Reading the edits to a minibinder against a response regulator receiver protein

The surface this binder covers is made of helices, strands and loops on a response regulator receiver protein from Desulfonatronovibrionaceae, and it mixes exposed hydrophobic side chains with charged ones. The binder, a helical protein of 90 residues, meets it with its first and third helices. Every structure and outcome here is computed, and none is measured.

Target sequence: MTRDTFMHILMAGTKGDNKFWKAMGLLEELSAKRIAVTDKESLFQALSTIPGPVMVLVLSSCLSEKLTKEEILRIREDYEAEIIVAGKFSTWRDELSARTAGIACYILLPDEAPVLAEQTRHLLNTCRRRLDNQPGRLRGNNRTGRNVPFAS

Starting binder: MSRRRRRRAERALSELYRKLSKAIRSVYEESKRRGDFSRSELNRLIRYARSEAGKLIRRFPEFRREFRLVYAIQLAFLLDLYELAQALQQ

Backbone model:
């Protein structure tokens, strides 16, 4: 069993979010299996059926707004997924809320679409290195995102 | 505090957010093209972001907390891109 067989990109965005799905085309070059879902139910079904322990979730801001903080935590902790949120017309408050929930990064579409692909590849590589350094499958939260909590 | 002043402050918050995002993205793309994103460049962007936020805090001191939050979001984004740039150069 190779570690590349378990590296998945889960792409979760609402139907008709053309900017989001166009940006997902930039992920075709990555050496990971890509799975697309369009609602919260499909998202959790996919999370429960993927056989690997570590993956990257690219989540539209529209769908992110339908998840509770507890659901985002579950995705990060129980499924060990690193989360990128990609959003059109996002406000600074939207990004603050998502970063507080512990996502790995927040990407503004369409202007930052090239960064999305590069950041996704970087997170996949980081996850691959983690698996290489853990000879058993260990579920652990050993990655700290760059969410900077704000002091007054 | 008047509704007009609050609307001006909200507009300034949104403008700062997008202005810093554009500046950070521009430097990242240039650093990627050069193959080098130095710590000196990182520190320069941090100082720029802090300076821009500071100007708006002096203009709207009652929104100091909000401007500091926008600054810190952009600092987090900048640090994400700095790390990404280091990884791409290896």
């Amino acid at each position: 069993m190779t570690r590349d067989t378990f590296m998945h990109i889960l792409m979760a965005g609402t139907k008709g979010d053309n900017k989001f799905w166009k940006a997902m085309g930039l992920l075709e070059e990555l050496s990971a299996k890509r799975i697309a879902v369009t609602d919260k139910e499909s998202l959790f079904q996919a999370l429960s059926t993927i056989p690997g322990p570590v993956m990257v979730l690219v989540l539209s801001s529209c769908l992110s707004e339908k998840l509770t903080k507890e659901e985002i935590l579950r995705i990060r902790e129980d499924y060990e997924a690193e989360i990128i949120v990609a959003g059109k017309f996002s406000t600074w408050r939207d990004e603050l809320s998502a970063r507080t929930a512990g996502i790995a990064c927040y990407i503004l579409l369409p202007d930052e679409a090239p960064v999305l692909a590069e950041q996704t590849r970087h997170l996949l590589n980081t996850c691959r290195r983690r698996l290489d350094n853990q000879p058993g499958r260990l579920r652990g939260n050993n990655r700290t995102g760059r969410n900077v909590p704000f002091a007054s | 505090m008047s509704r007009r002043r609050r609307r001006r402050a909200e507009r300034a918050l949104s403008e700062l957010y997008r202005k810093l995002s554009k500046a950070i993205r521009s430097v990242y793309e240039e650093s990627k093209r050069r193959g080098d994103f130095s710590r000196s460049e990182l520190n320069r962007l941090i100082r720029y972001a802090r300076s821009e936020a500071g100007k708006l805090i002096r203009r709207f001191p009652e929104f100091r907390r909000e401007f500091r939050l926008v600054y810190a979001i952009q600092l987090a984004f900048l640090l994400d891109l700095y790390e990404l740039a280091q990884a791409l150069q290896q």

Each trial edits the current lead, the best design so far, and is compared with it.

Trial 1. Is the L84F variant worse at binding than the current lead? Prediction: yes, far worse. Binder Leu84, on helix 3, rests against the target's Glu118, Gln119 and His122. With phenylalanine there, the binder cannot be placed reliably. The rigid ring may be too bulky for this site.

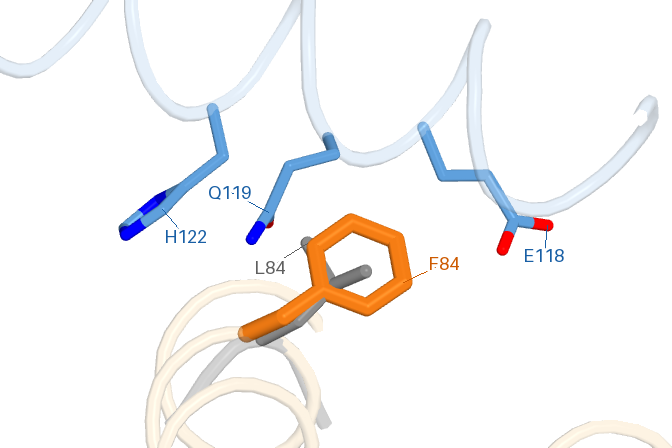
L84F, laid onto the earlier design's pose, beside target Glu118, Gln119 and His122, with the old side chain gray, the new one orange and target residues blue. The close-ups each come from a single predicted structure, whose polar contacts are dashed; only those that persist from model to model count as bonds in the text.

Trial 2. Is R68Q/I73T a gain, a loss or neutral for binding? Prediction: a large loss. On helix 3, binder Arg68 only grazes target Ser152, and glutamine makes no lasting contact. Binder Ile73 nestles among target Trp92, Glu95, Leu96, Arg99 and Phe150, whereas the smaller, polar threonine reaches just Glu95 and Leu96. Lost hydrophobic packing is a plausible cause, though the edits are not separated.

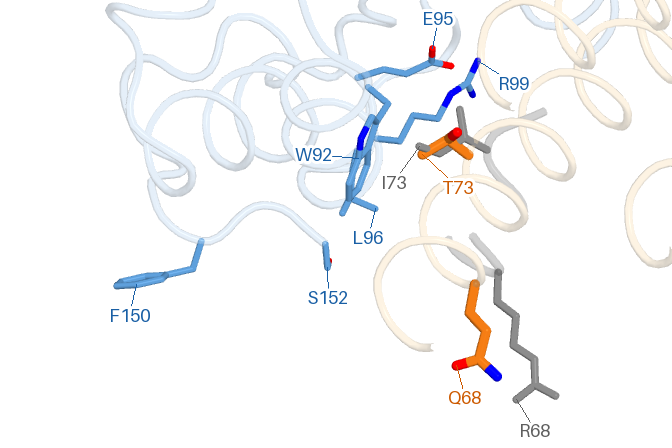
R68Q/I73T with target Trp92, Glu95, Leu96, Arg99, Phe150 and Ser152.

Trial 3. Which better describes E66Y, a stronger binder or a weaker one? Prediction: a much weaker one. Binder Glu66, on helix 3, lies against target Trp92. Tyrosine might seem a natural partner for tryptophan, but the variant has no dependable pose. Crowding is one possible reason.

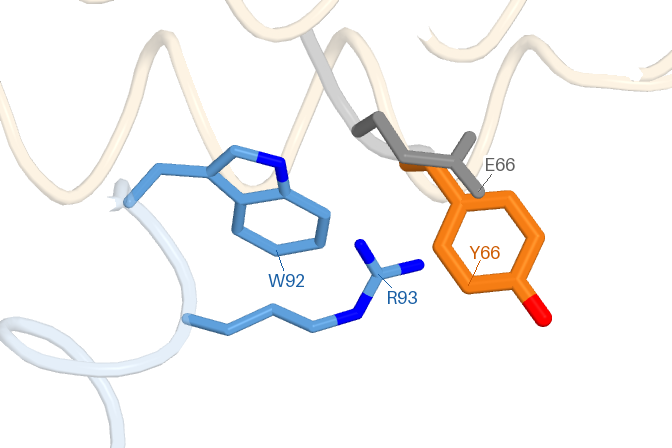
E66Y near target Trp92 and Arg93.

Trial 4. Does R25E make the binder less sticky toward the target? Prediction: yes, less sticky. Binder Arg25, on helix 1, touches target Asp111 and forms a salt bridge with Glu112. Glutamate still touches Glu112, but the bridge disappears, as does binder Ser21's hydrogen bond to that residue. A negative charge beside two acids is probably repelled.

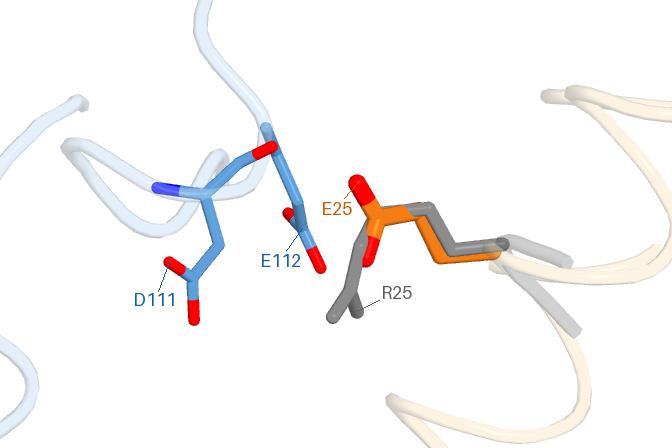
R25E with target Asp111 and Glu112.

Trial 5. Does I73W/L84E weaken or strengthen the association? Prediction: it weakens it greatly. No trustworthy pose emerges. Tryptophan may overfill binder Ile73's site by target Trp92 and Leu96, while glutamate in place of binder Leu84 would bring a like charge toward target Glu118. Either or both could be responsible.

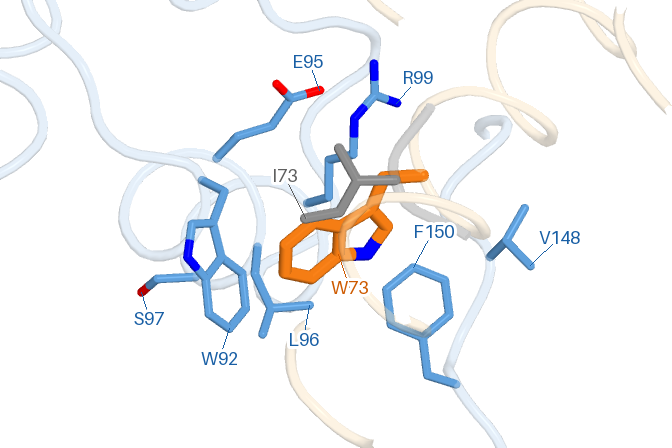
I73W, laid onto the earlier design's pose, near target Trp92, Glu95, Leu96 and Arg99.

Trial 6. R25L/I73F: keep or toss? Prediction: toss, as binding worsens sharply. Binder Leu25 gives up the salt bridge and leans on target Glu112 and Val115. Binder Phe73 keeps isoleucine's neighbours except Phe150. Elsewhere a few contacts form, but binder Ala76 and Asp80 both lose hold of target Arg99. The ring may be displacing helix 3, though this pair cannot settle the blame.

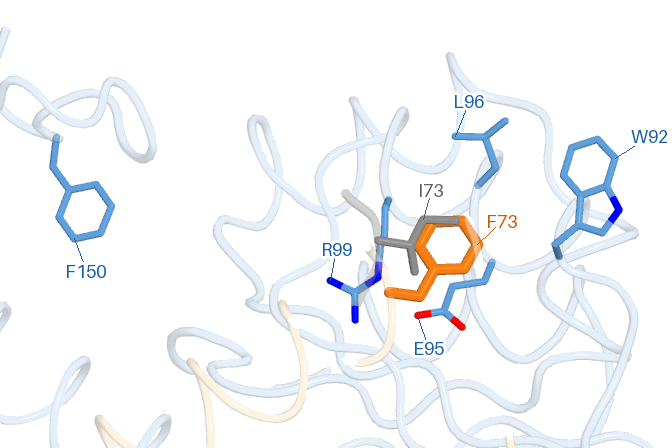
I73F among target Trp92, Glu95, Leu96, Arg99 and Phe150.

Trial 7. Is Q74R worse at binding than the current lead? Prediction: no, it is better. Binder Gln74, on helix 3, has no consistent partner. Arginine forms salt bridges with both target Glu95 and Glu112, which apparently outweighs its nearness to the positive Arg99 and the loss of binder Ser21's hydrogen bond. Binder Phe77 and Leu81 also gain contact with target Cys105 and Val115, respectively. Q74R is carried forward.

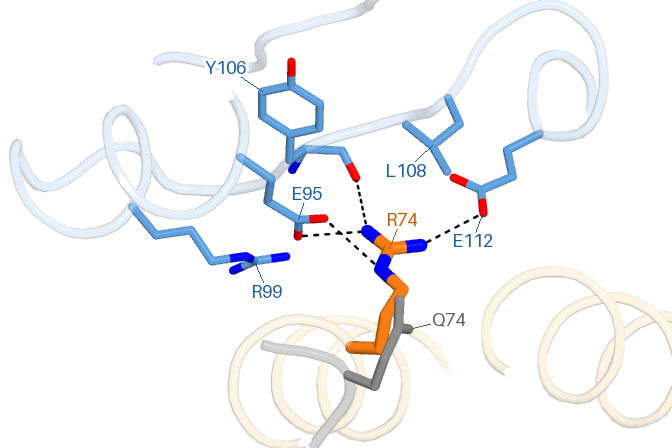
Q74R with target Glu95, Arg99, Tyr106, Leu108 and Glu112.

Trial 8. Should R18D/D80E be labelled gain, loss or neutral? Prediction: gain. In the current lead, binder Arg18 on helix 1 has no steady contact, and neither does its replacement. On helix 3, Glu80 keeps aspartate's salt bridge with target Arg99 and, being one carbon longer, also reaches Cys105. Binder Arg25 gains a bridge to target Glu112. The extra reach may help, but neither edit is tested alone. Both join the current lead.

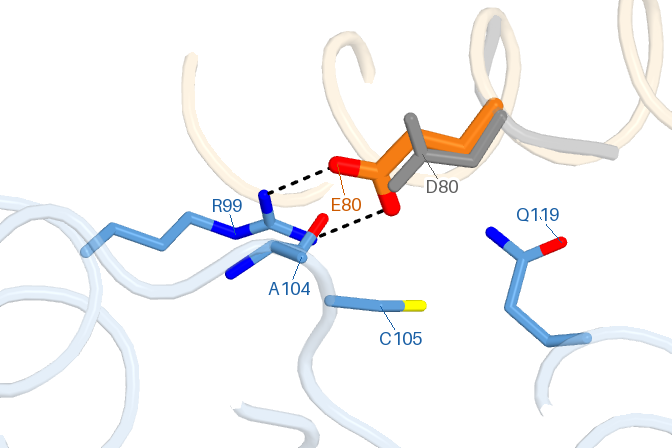
D80E with target Arg99, Ala104, Cys105 and Gln119.

Trial 9. Is F77T a stronger binder than the current lead, or a weaker one? Prediction: a weaker one. Binder Phe77, on helix 3, sits against target Cys105 and Glu112. Threonine instead hydrogen-bonds to Glu95 and Arg99, while binder Arg25 loses its bridge to Glu112 and Arg74 leaves target Leu108. The new polar bonds seem not to repay the ring's lost packing.

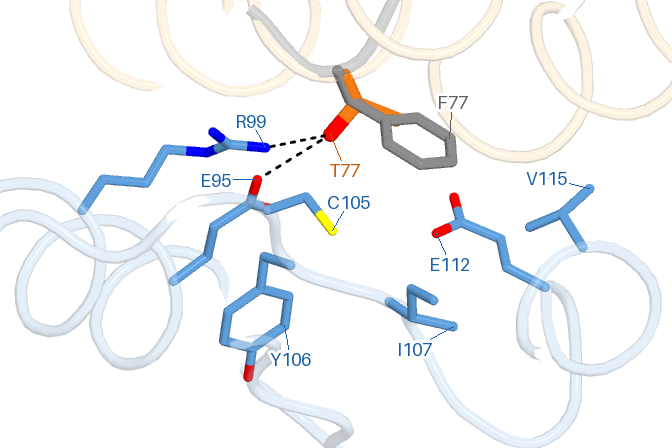
F77T with target Glu95, Arg99, Cys105 and Glu112.

Trial 10. With E29M/L42Y, does the binder become less sticky? Prediction: no, about equally sticky. On helix 1, binder Glu29 has no stable contact, and methionine picks up target Pro114. Position 42, on helix 2, stays out of contact as leucine or tyrosine. The added touch at the rim appears to count for little, and the current lead stands.

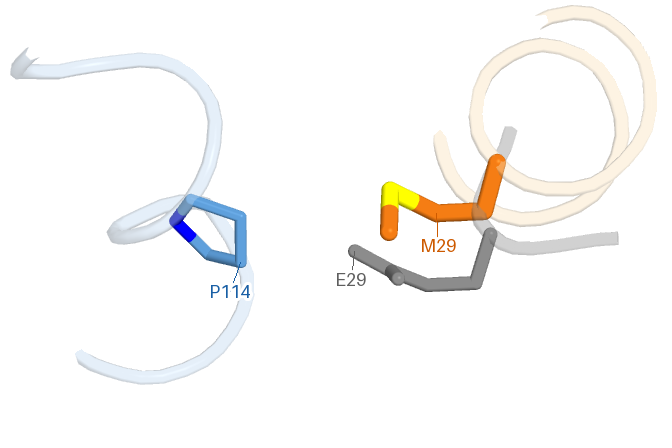
E29M beside target Pro114.

Trial 11. Does R25F weaken or strengthen the association? Prediction: neither. Binder Arg25 now bridges both target Asp111 and Glu112. Phenylalanine surrenders those bridges but lies across both residues, plus Pro114 and Val115. Broader packing may compensate for the lost attraction, without the repulsion glutamate would bring. Arg25 stays.

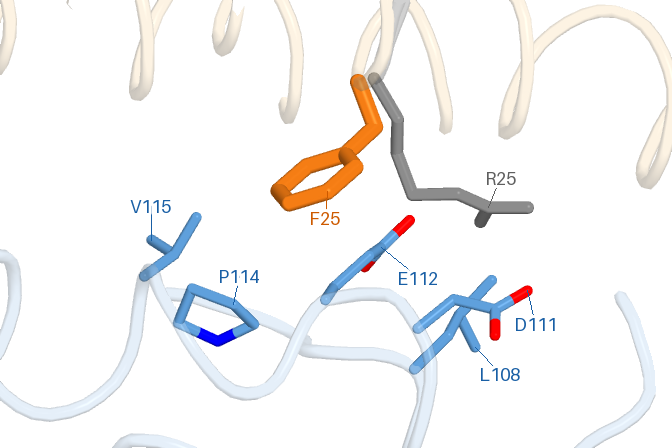
R25F with target Asp111, Glu112, Pro114 and Val115.

Trial 12. Is I73F one to keep or toss? Prediction: toss, since binding is far worse. Binder Phe73 touches the same target residues as isoleucine: Trp92, Glu95, Leu96 and Arg99. However, binder Glu10 loses its salt bridge to target Arg93, Tyr17 leaves Thr91, and Arg74 leaves Leu108. Here the edit stands alone, and it suggests that a larger side chain can keep its own contacts while prying others apart.

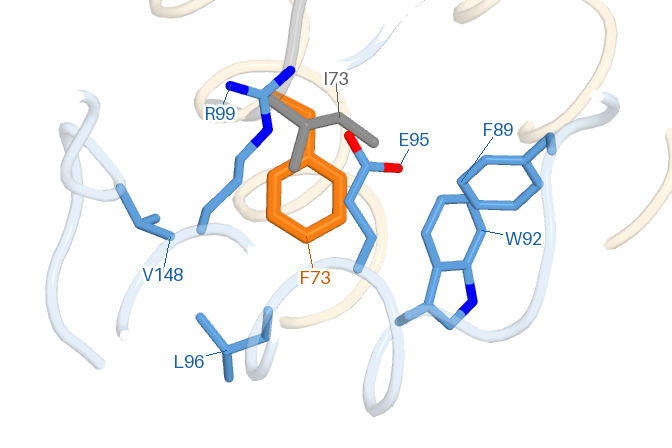
I73F, with the old binder laid onto the new pose, near target Trp92, Glu95, Leu96 and Arg99.

Trial 13. Does N43E/F77T bind less well than the current lead? Prediction: yes, far less well. Binder position 43, on helix 2, has no regular contact before or after. Thr77 again trades packing on target Cys105 and Glu112 for hydrogen bonds to Glu95 and Arg99. The contacts do not explain why the drop exceeds that of F77T alone.

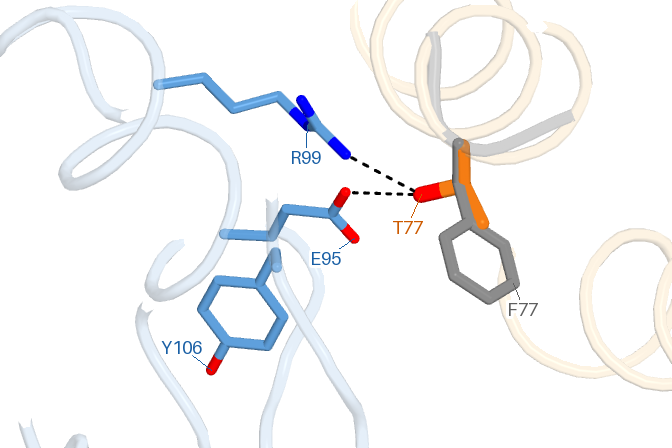
F77T, with the old binder laid onto the new pose, near target Glu95, Arg99 and Tyr106.

Trial 14. Gain, loss or neutral: which fits R50K? Prediction: neutral. Neither arginine nor lysine at this position on binder helix 2 engages the target, and the charge is preserved, so little change makes sense. The edit is not adopted.

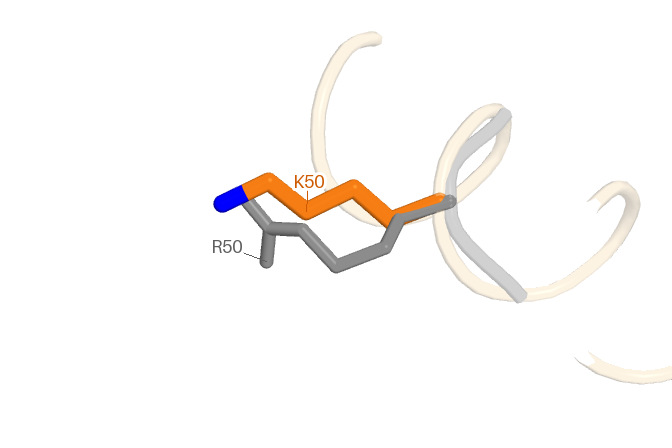
R50K, with no target residue near enough to draw.

Trial 15. Does R6I/R25F give a stronger binder or a weaker one? Prediction: neither, as it binds about equally. Binder Arg6, on helix 1, sits near the like-charged target Arg93, and isoleucine removes that pairing without adding a contact. Phe25 again swaps salt bridges for packing, here on target Glu112, Pro114 and Val115. R25F alone is also neutral, so the like-charge pairing probably costs little. Neither edit is kept.

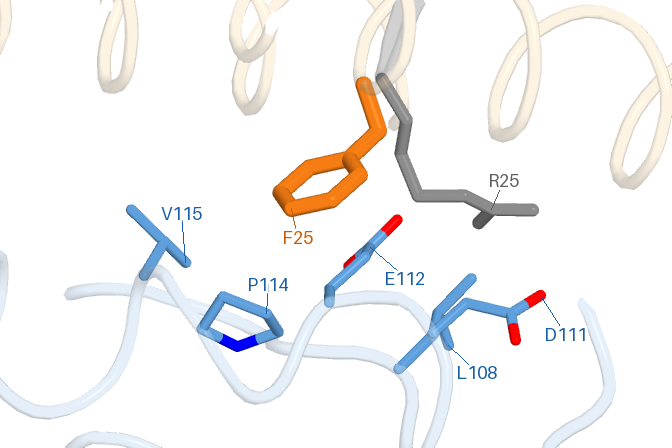
R25F near target Asp111, Glu112, Pro114 and Val115.

Trial 16. Does L69Q/F77T leave the binder less sticky? Prediction: yes, less sticky. On helix 3, binder Gln69 touches target Leu96 as leucine does. Thr77 loses the ring's contacts and hydrogen-bonds only to target Arg99. The binder shifts, its Glu80 reaching the backbone of target Tyr106 while its Tyr17 leaves Thr91 and Leu108. F77T alone also loses ground, so the part L69Q plays is unclear.

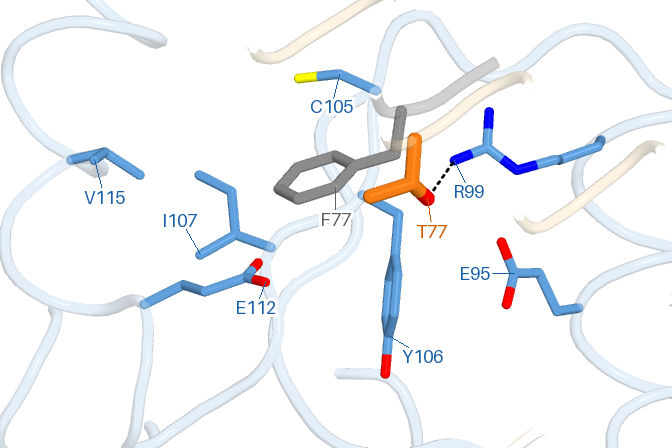
F77T near target Glu95, Arg99, Cys105 and Glu112.

The best design overall is the one from trial 8, carrying R18D/Q74R/D80E. It has a confidently modelled interface and is predicted to bind better than the starting design.

Final binder: MSRRRRRRAERALSELYDKLSKAIRSVYEESKRRGDFSRSELNRLIRYARSEAGKLIRRFPEFRREFRLVYAIRLAFLLELYELAQALQQ

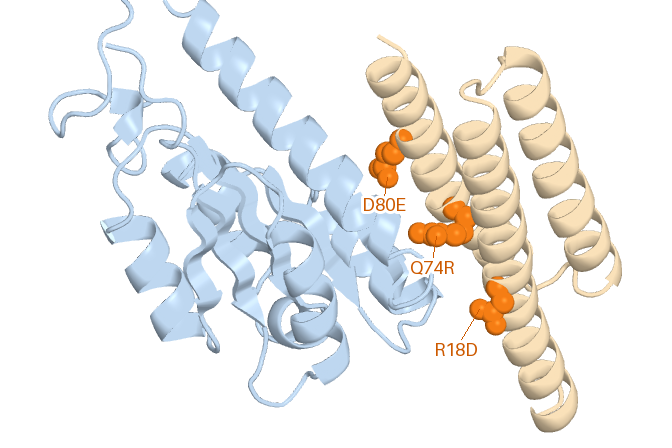
The final complex, with the target pale blue, the binder pale orange and side chains that differ from the start as orange spheres.

The predictions favor a binder whose third helix combines closely fitted hydrophobic residues with well-placed charges. They prefer isoleucine at 73 against target Trp92 and Leu96, phenylalanine at 77 over Cys105, and leucine at 84 beside His122. They favor arginine at 74 between target Glu95 and Glu112, and an acid at 80 facing Arg99, with glutamate preferred when paired with R18D. On helix 1, position 25 accepts arginine or phenylalanine, while Glu10, Tyr17, Tyr28 and Lys32 supply contacts that no trial edits directly. The changes to avoid, by these predictions, are aromatic rings at 66, 73 or 84, threonine at 77, and a negative charge at 25.